The target is a GyrI-like domain-containing protein from Marinilabiliales.

Target sequence: METKKIEKTLVASHSLKTTLSKIYEAVGVIPNKVKEGIEKQNISPVAPQIWNYIDCNGSMDAEFTLEVCIPVDKKGTDTEFISYKELQDFSCEAHTHNGPWSDFVEVYPKLFGELEKQGKAYTGNVREVYHNCDFEDQNKCVTEIQIEVK

Starting minibinder: DYEIEKEAYNAAFKYLIDNPEEISEEGTEVDLPLSDGYYARITAKRYEDGVALQTIELYDADGNKQELPYAFSMMFFLDLN

Predicted structure:
Amino acid sequence: METKKIEKTLVASHSLKTTLSKIYEAVGVIPNKVKEGIEKQNISPVAPQIWNYIDCNGSMDAEFTLEVCIPVDKKGTDTEFISYKELQDFSCEAHTHNGPWSDFVEVYPKLFGELEKQGKAYTGNVREVYHNCDFEDQNKCVTEIQIEVK
Amino acid sequence: DYEIEKEAYNAAFKYLIDNPEEISEEGTEVDLPLSDGYYARITAKRYEDGVALQTIELYDADGNKQELPYAFSMMFFLDLN
């Protein structure tokens, strides 16, 4: 893993509370709706989409906050669905994964095991940065996992 | 090693890619055969512009539910446009 400090980032976001066991159902088409919402305001993405997991302890049934974020270079007008905000500074250990998203069932345990061995304390906050998404050929996927540490 | 868990997620995505027309707005449930008699039970829904995974569960050959870790990913939505 690589030590990183991520600077404040302006995003268009939608926030929801869910559990990991319900996350697919809860998210549905939210990423598309965020994208459509900024397009209606003539705002374009400037960087890869970010999923921000807030207070997520990894338990399948524990509730946490998920923010689906699209980085932008200017604030639009908030709606009932979209909030424009700055994601704060983020001190993390980062891992870039090349390959299918199904690999994450084994990647995350390895990363948390590495943090434990290094004596680094997970804060409960993770970001996934989707540098490349290819649903039909997931060997082309590139996802950066950013685990916040104290 | 997580082989059966990865197989379950991959089977779910392949089903969505190969069979989008079978997925309804009310929701579709299907059991997907995996190795060694395991199967994945999934539900999926159709939306205006695509289909999305809703739930996924893993079962062994005797029908006993197994632990299935979350894969932490965007792997839930197939855009048909």

All structures and binding outcomes here are computed predictions, and none has been measured in an experiment.

## Variant 1: F13Y + F72Y

With F13Y + F72Y, the calculation shows no real preference, and the starting design remains the baseline. Binder Y13, on the first helix, keeps the phenylalanine's contact with target F135, adds a hydrogen bond to its backbone and reaches target Q138. In a binder loop, F72 rested against target F104, whereas Y72 only grazes that area. A gain at one site may offset a loss at the other.

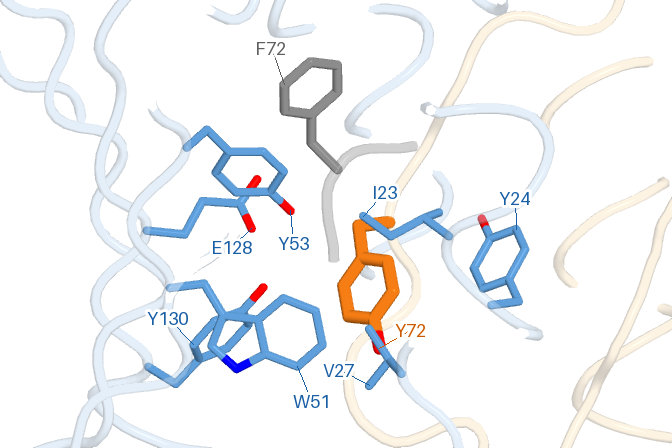
F72Y near target Y53, E128 and Y130, with the old side chain in gray, the new one in orange and target residues in blue. These views use one predicted model apiece and draw its polar contacts as dashes; the text follows the consensus of the predictions, so the two can differ.

## Variant 2: M74G

M74G is favored by the calculation and becomes the baseline. The methionine, in the same binder loop, lay against target Q49, W51, W101 and Y130. Glycine gives up that packing but keeps the backbone hydrogen bond to Y130, and binder L16 now meets target F135. Removing a side chain may let the loop settle more comfortably, since glycine allows backbone angles that other residues resist.

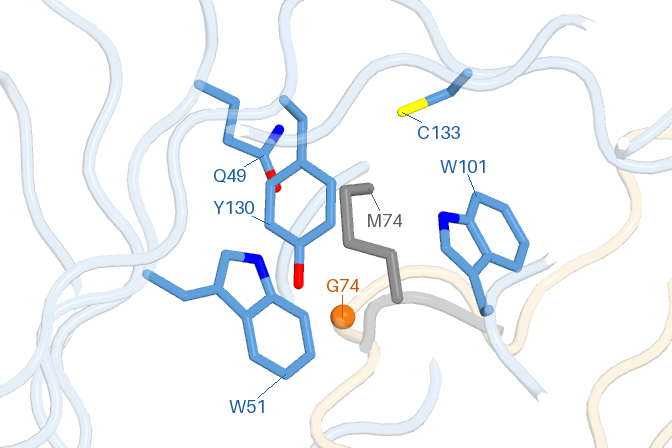
M74G beside target Q49, W51, W101 and Y130.

## Variant 3: A71L + F77I

The calculation disfavors A71L + F77I, so neither is kept. Binder L71 turns a faint loop contact into packing on target F104 and V105. On the binder's fourth strand, I77 keeps target V29 and trades N32 for V27, G28 and P31. Elsewhere, binder Q54 loses its backbone hydrogen bond to target E25, and binder L16 leaves target F135. The new packing may come at the price of shifting the binder.

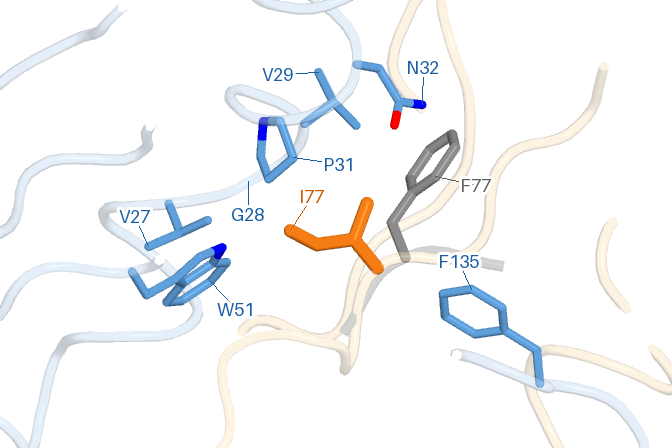
F77I with target V27, G28, V29, P31 and N32.

## Variant 4: L78I

L78I is disfavored and is dropped. On the fourth strand, binder L78 touches both target F135 and E136, while isoleucine reaches only F135. Binder L16 also loses target F135, and binder F72 loses target F104. The two isomers are similarly hydrophobic, so shape is the likely cause: isoleucine branches next to the backbone and places its bulk differently.

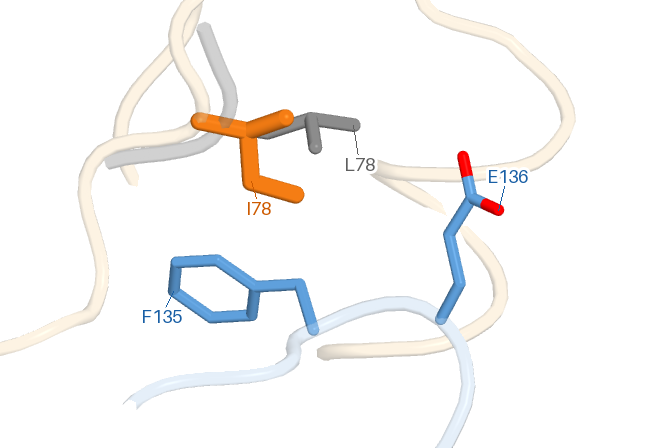
L78I next to target F135 and E136.

## Variant 5: E5A

E5A makes no appreciable difference to the calculation, and the baseline stands. The glutamate on the binder's first helix only brushes target V105, and alanine packs against it, while binder F76 loses contact with target W51. A small nonpolar group suits a valine neighbor, but this position seems to contribute little.

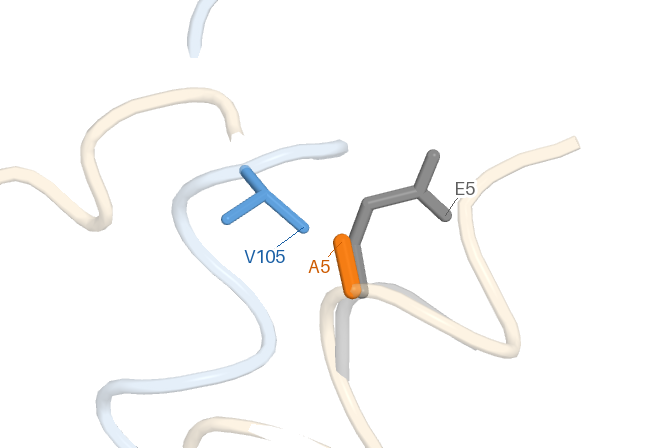
E5A beside target V105.

## Variant 6: N10D + Q54H + L78F

N10D + Q54H + L78F is strongly disfavored and is set aside. Binder D10 preserves the helix's hydrogen bond to target S102. On the third strand, binder H54 touches target E25 without the earlier backbone hydrogen bond. Binder F78 loses leucine's packing on target F135 and E136, and binder F13 and L16 also come away from F135. Loosening around F135 is a plausible cause, though no single mutation can be blamed.

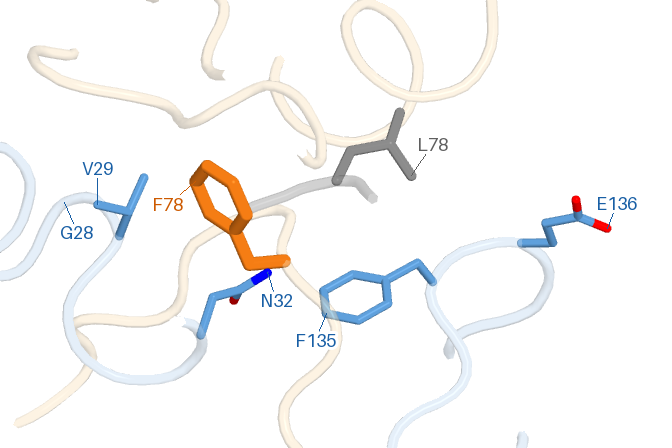
L78F with target N32, F135 and E136.

## Variant 7: Y9A + L16I + F72L

The calculation strongly disfavors Y9A + L16I + F72L, and the baseline is unchanged. The variant has no reliable placement on the target, so only the old contacts can guide us. Binder Y9 hydrogen-bonded to target Y24 and covered S102 and V105, binder L16 touched target F135, and binder F72 lay among target L20, Y53, F104, Y108 and E128. Removing two aromatic rings together may take away too much support.

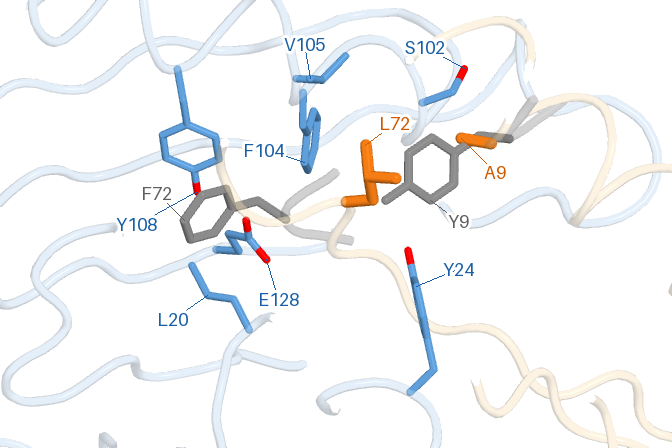
F72L and Y9A with target L20, Y24, S102, F104, V105 and Y108.

## Variant 8: M75E + L78Y

M75E + L78Y is favored, and both mutations enter the baseline. Binder Y78 keeps leucine's packing on target F135 and E136 and adds a hydrogen bond to E136, as suits a ring with a polar tip. In the loop, binder E75 makes only glancing contacts where methionine packed on target W101 and C133, while binder F13 gains W101. The tyrosine offers the readier explanation, but the pair is tested only together.

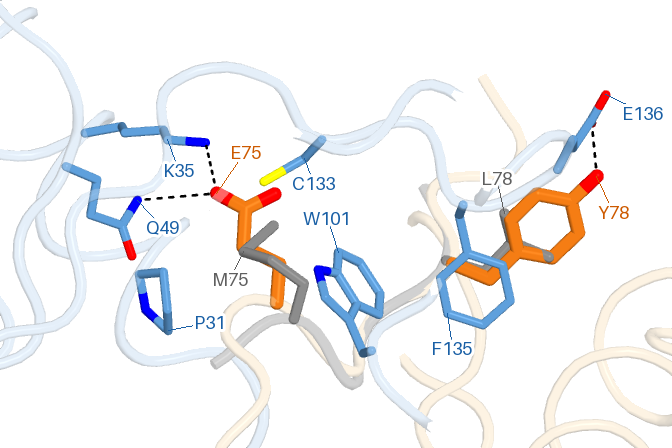
M75E and L78Y with target Q49, W101, C133, F135 and E136.

## Variant 9: Y2K + K6R

Y2K + K6R is heavily disfavored by the calculation and goes no further. In the baseline, binder Y2 lies on target V105 and E106 near the binder's N-terminus. Binder K6, on the helix, packs along target S102, D103 and V105 and forms a salt bridge with E106. Positive side chains look reasonable beside these acids, yet no dependable binding mode emerges, leaving no new contacts to explain why.

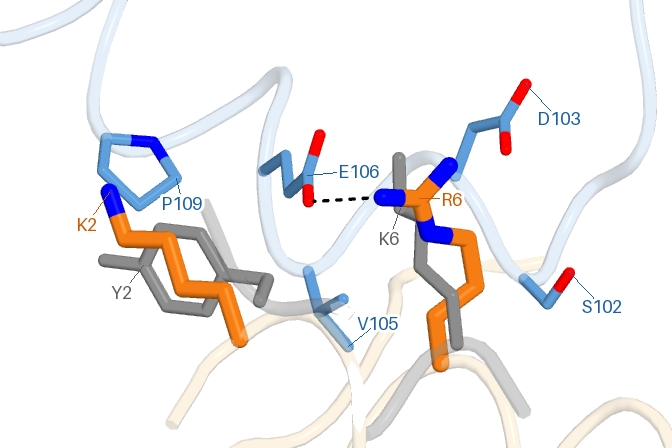
K6R and Y2K near target S102, D103, V105 and E106.

## Variant 10: L16K + F77N

The calculation comes out strongly against L16K + F77N, which is discarded. Binder K16 finds no stable partner where leucine touched target F135, and binder N77 loses the phenylalanine's packing on target V29 and N32. Binder F13 also lets go of target W101 and F135, and binder I17 of target E136. Polar replacements probably serve these largely hydrophobic contacts poorly.

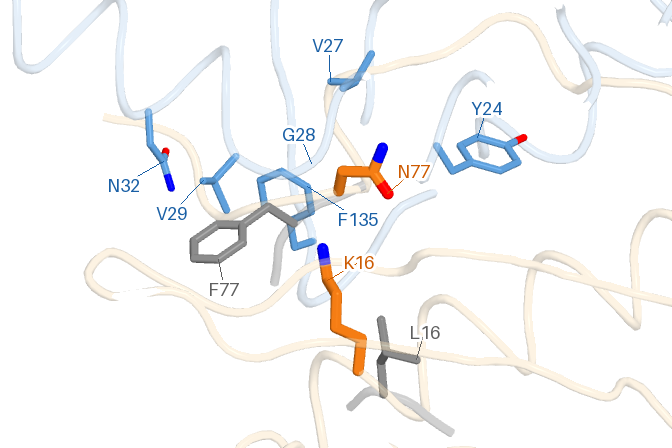
F77N and L16K with target V29, N32 and F135.

## Variant 11: A71D

A71D alone is strongly disfavored, so alanine stays. This binder loop residue sits just within reach of target Y24, W101, F104, V105 and Y108. With aspartate there, the binder cannot be placed with confidence. A likely reason is that a carboxylate among these aromatic and aliphatic groups would shed water without finding a compensating charge.

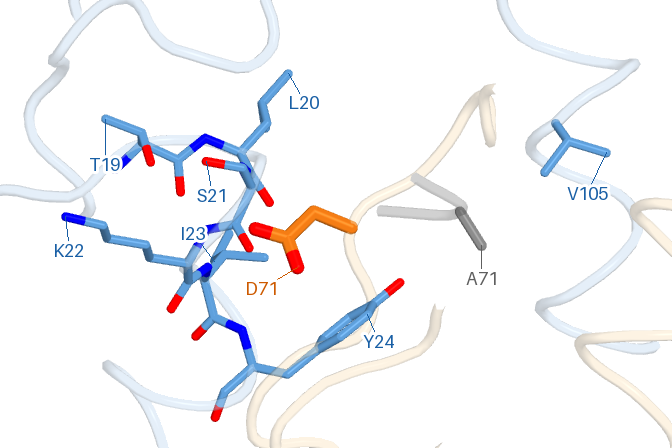
A71D, with the variant laid onto the earlier design's pose, near target L20, I23, Y24 and V105.

## Variant 12: Y2L + I17V + G74P

Y2L + I17V + G74P is disfavored by a wide margin and is not adopted. Binder L2 still touches target V105 and E106, and binder V17, on the helix, still touches target F135 and E136. Binder P74 packs on target W51, W101 and Y130 but loses the backbone hydrogen bond to Y130. Proline restricts the backbone and lacks an amide hydrogen, making it the leading suspect, though it is not tested alone.

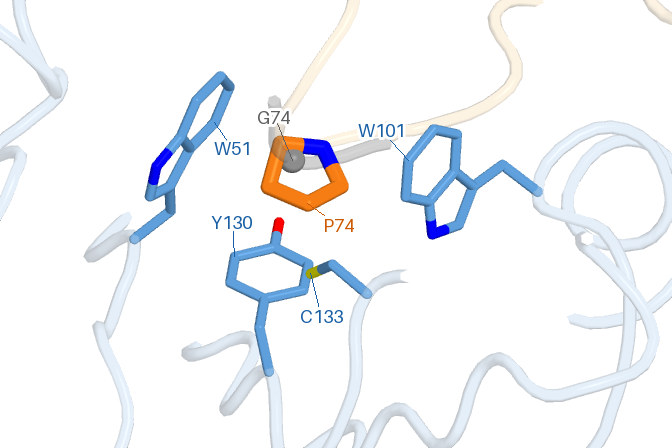
G74P beside target W51, W101 and Y130.

## Variant 13: I17V + F72V + Y78M

I17V + F72V + Y78M comes out about level with the baseline, which is retained. Binder V17 keeps isoleucine's partners. Binder V72 exchanges target L20, Y53 and Y108 for W101, F104 and E128, while binder M78 holds target F135 but loses E136 and its hydrogen bond. Neither aromatic is indispensable in this setting, perhaps because the loop finds alternative packing.

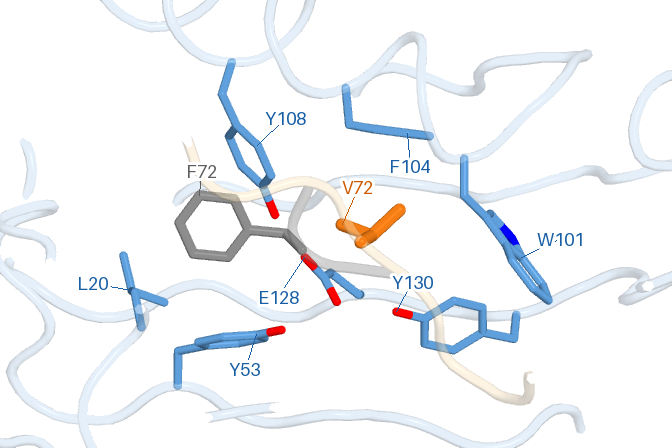
F72V among target L20, Y53, W101, F104, Y108 and E128.

## Variant 14: Y2F + I56Y

The calculation disfavors Y2F + I56Y, and both are left behind. Binder F2 keeps target V105 and E106 and adds P109. On the third strand, binder Y56 touches target Y24 as isoleucine did, but binder Y70 loses target Y24 and M60 and meets G58 instead. The larger residue at 56 may displace Y70, so the cost could lie away from the mutated sites.

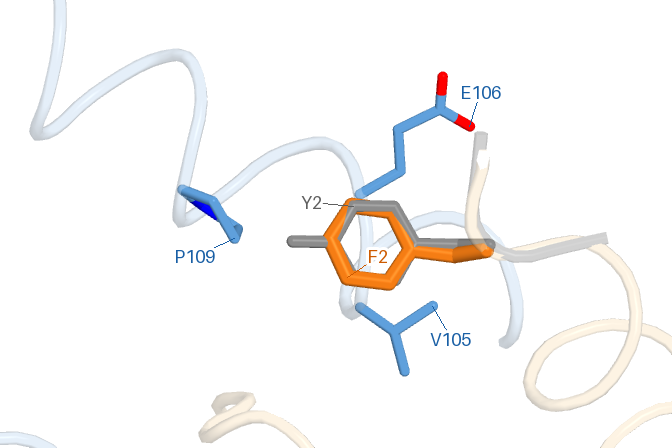
Y2F with target V105, E106 and P109.

## Variant 15: F13L + S73R + Y78F

F13L + S73R + Y78F is strongly disfavored, leaving the baseline in place. In the loop, binder R73 extends serine's contact with target W101 to W51 and Y130. However, binder L13 loses target W101 and F135, and binder F78, lacking the hydroxyl, loses target E136. Binder L16 and I17 also part from target F135. The helix appears to lift off this patch, which the arginine's added reach does not offset.

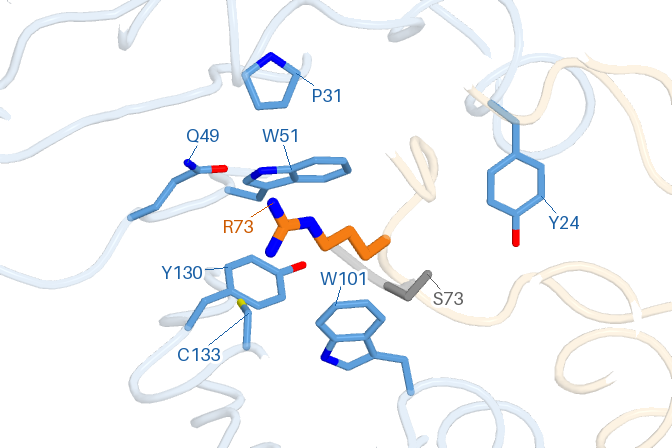
S73R near target W51, W101 and Y130.

## Variant 16: I17H + Q54N + Y78W

The calculation strongly disfavors I17H + Q54N + Y78W, and none is carried forward. Binder H17 adds a hydrogen bond to target E136, and binder N54 makes a backbone hydrogen bond to target E25. Binder W78 keeps target F135 but loses E136, while binder F13 and L16 both lose F135. The new hydrogen bonds apparently cannot make up for disturbed packing.

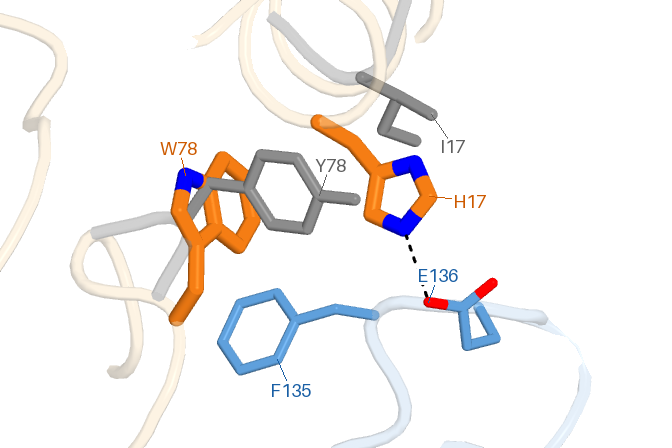
I17H and Y78W beside target F135 and E136.

## Variant 17: L68F + E75W + F76G

L68F + E75W + F76G is favored by the calculation and becomes the baseline. All three sit in the binder loop. Where glutamate made only light contact, binder W75 packs against target P31, Q49, W51, W101, Y130 and C133, an aromatic-rich pocket well suited to an indole ring. Binder F68, like the leucine, just skims target M60, and binder G76 gives up packing on target Y24.

Nearby, binder A71 gains target F104 and V105 and binder F72 gains target F112, although binder Y9 loses its hydrogen bond to target Y24. Tryptophan filling the pocket, perhaps with glycine making room, is a plausible explanation, but their effects are not separated.

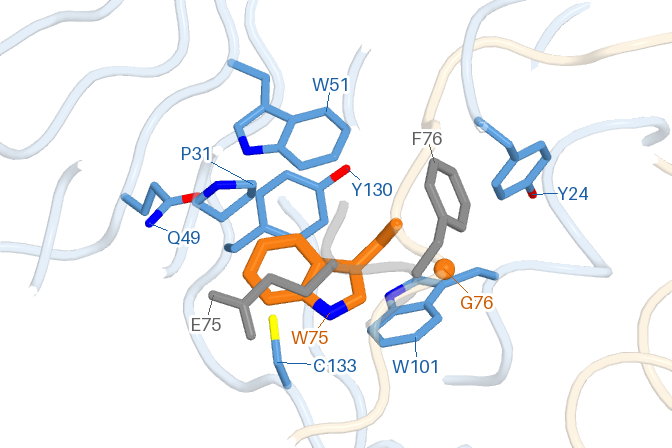
E75W and F76G with target Y24, P31, Q49, W51, W101, Y130 and C133.

## Variant 18: F72L

F72L is disfavored, and phenylalanine stays. In this baseline, binder F72 reaches target Y53, C56, Y108, F112 and V126. Leucine keeps Y53 and Y108, adding L20 and a backbone hydrogen bond to Y53, but loses the rest. Binder A71 also slips off target F104 and V105. Valine was tolerated here alongside other mutations, so the ring's advantage may depend on how the surrounding loop sits.

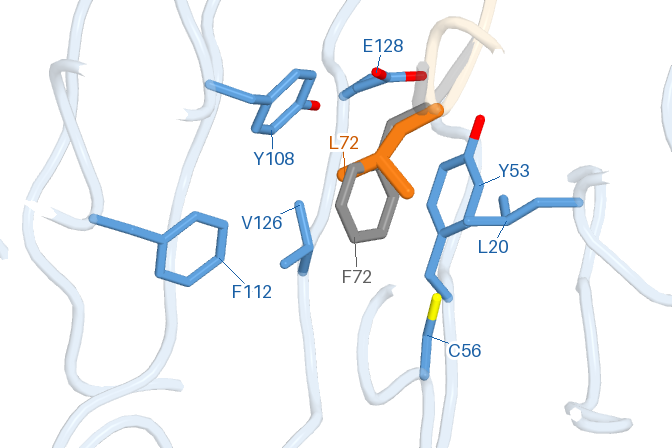
F72L among target L20, Y53, C56, Y108, F112 and V126.

## The final design

Variant 17 is the best design overall. It carries L68F + M74G + M75W + F76G + L78Y relative to the start, and the calculation favors it by a large margin, with a confidently predicted interface.

Final sequence: DYEIEKEAYNAAFKYLIDNPEEISEEGTEVDLPLSDGYYARITAKRYEDGVALQTIELYDADGNKQEFPYAFSGWGFYDLN

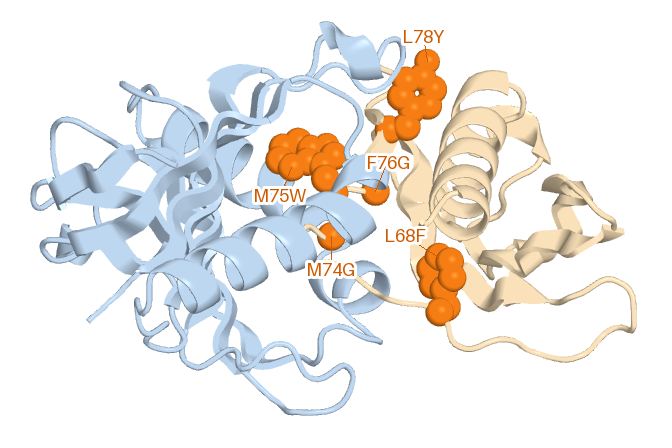
The whole final complex, with the target in pale blue, the binder in pale orange and side chains that differ from the start as orange spheres.

## What this target wants

The predictions favor a binder loop that fits the target's aromatic-rich surface. The best combination has alanine at binder 71 against target F104 and V105, phenylalanine at 72 reaching target Y108 and F112, and tryptophan at 75 beside target W51, W101 and Y130. Binder S73 hydrogen-bonds to target Y53, E128 and Y130. Glycine is preferred to methionine at 74, and a second glycine at 76 accompanies the tryptophan.

Around target F135 and E136, the predictions favor hydrophobic side chains at binder 13, 16 and 17, with tyrosine at 78 offering both packing and a hydrogen bond. The favored designs also keep binder Y2, K6 and Y9 along the target helix bearing V105 and E106, and binder F77 against target V29.

The clearest things to avoid, each tested alone, are aspartate at binder 71, isoleucine at 78 and, in the final loop, leucine at 72. Proline at 74 and polar residues at 16 and 77 are suspect, though tested only in combinations. Above all, the predictions favor preserving the packing on target F135, since new contacts repeatedly fail to compensate when the binder's helix pulls away from it.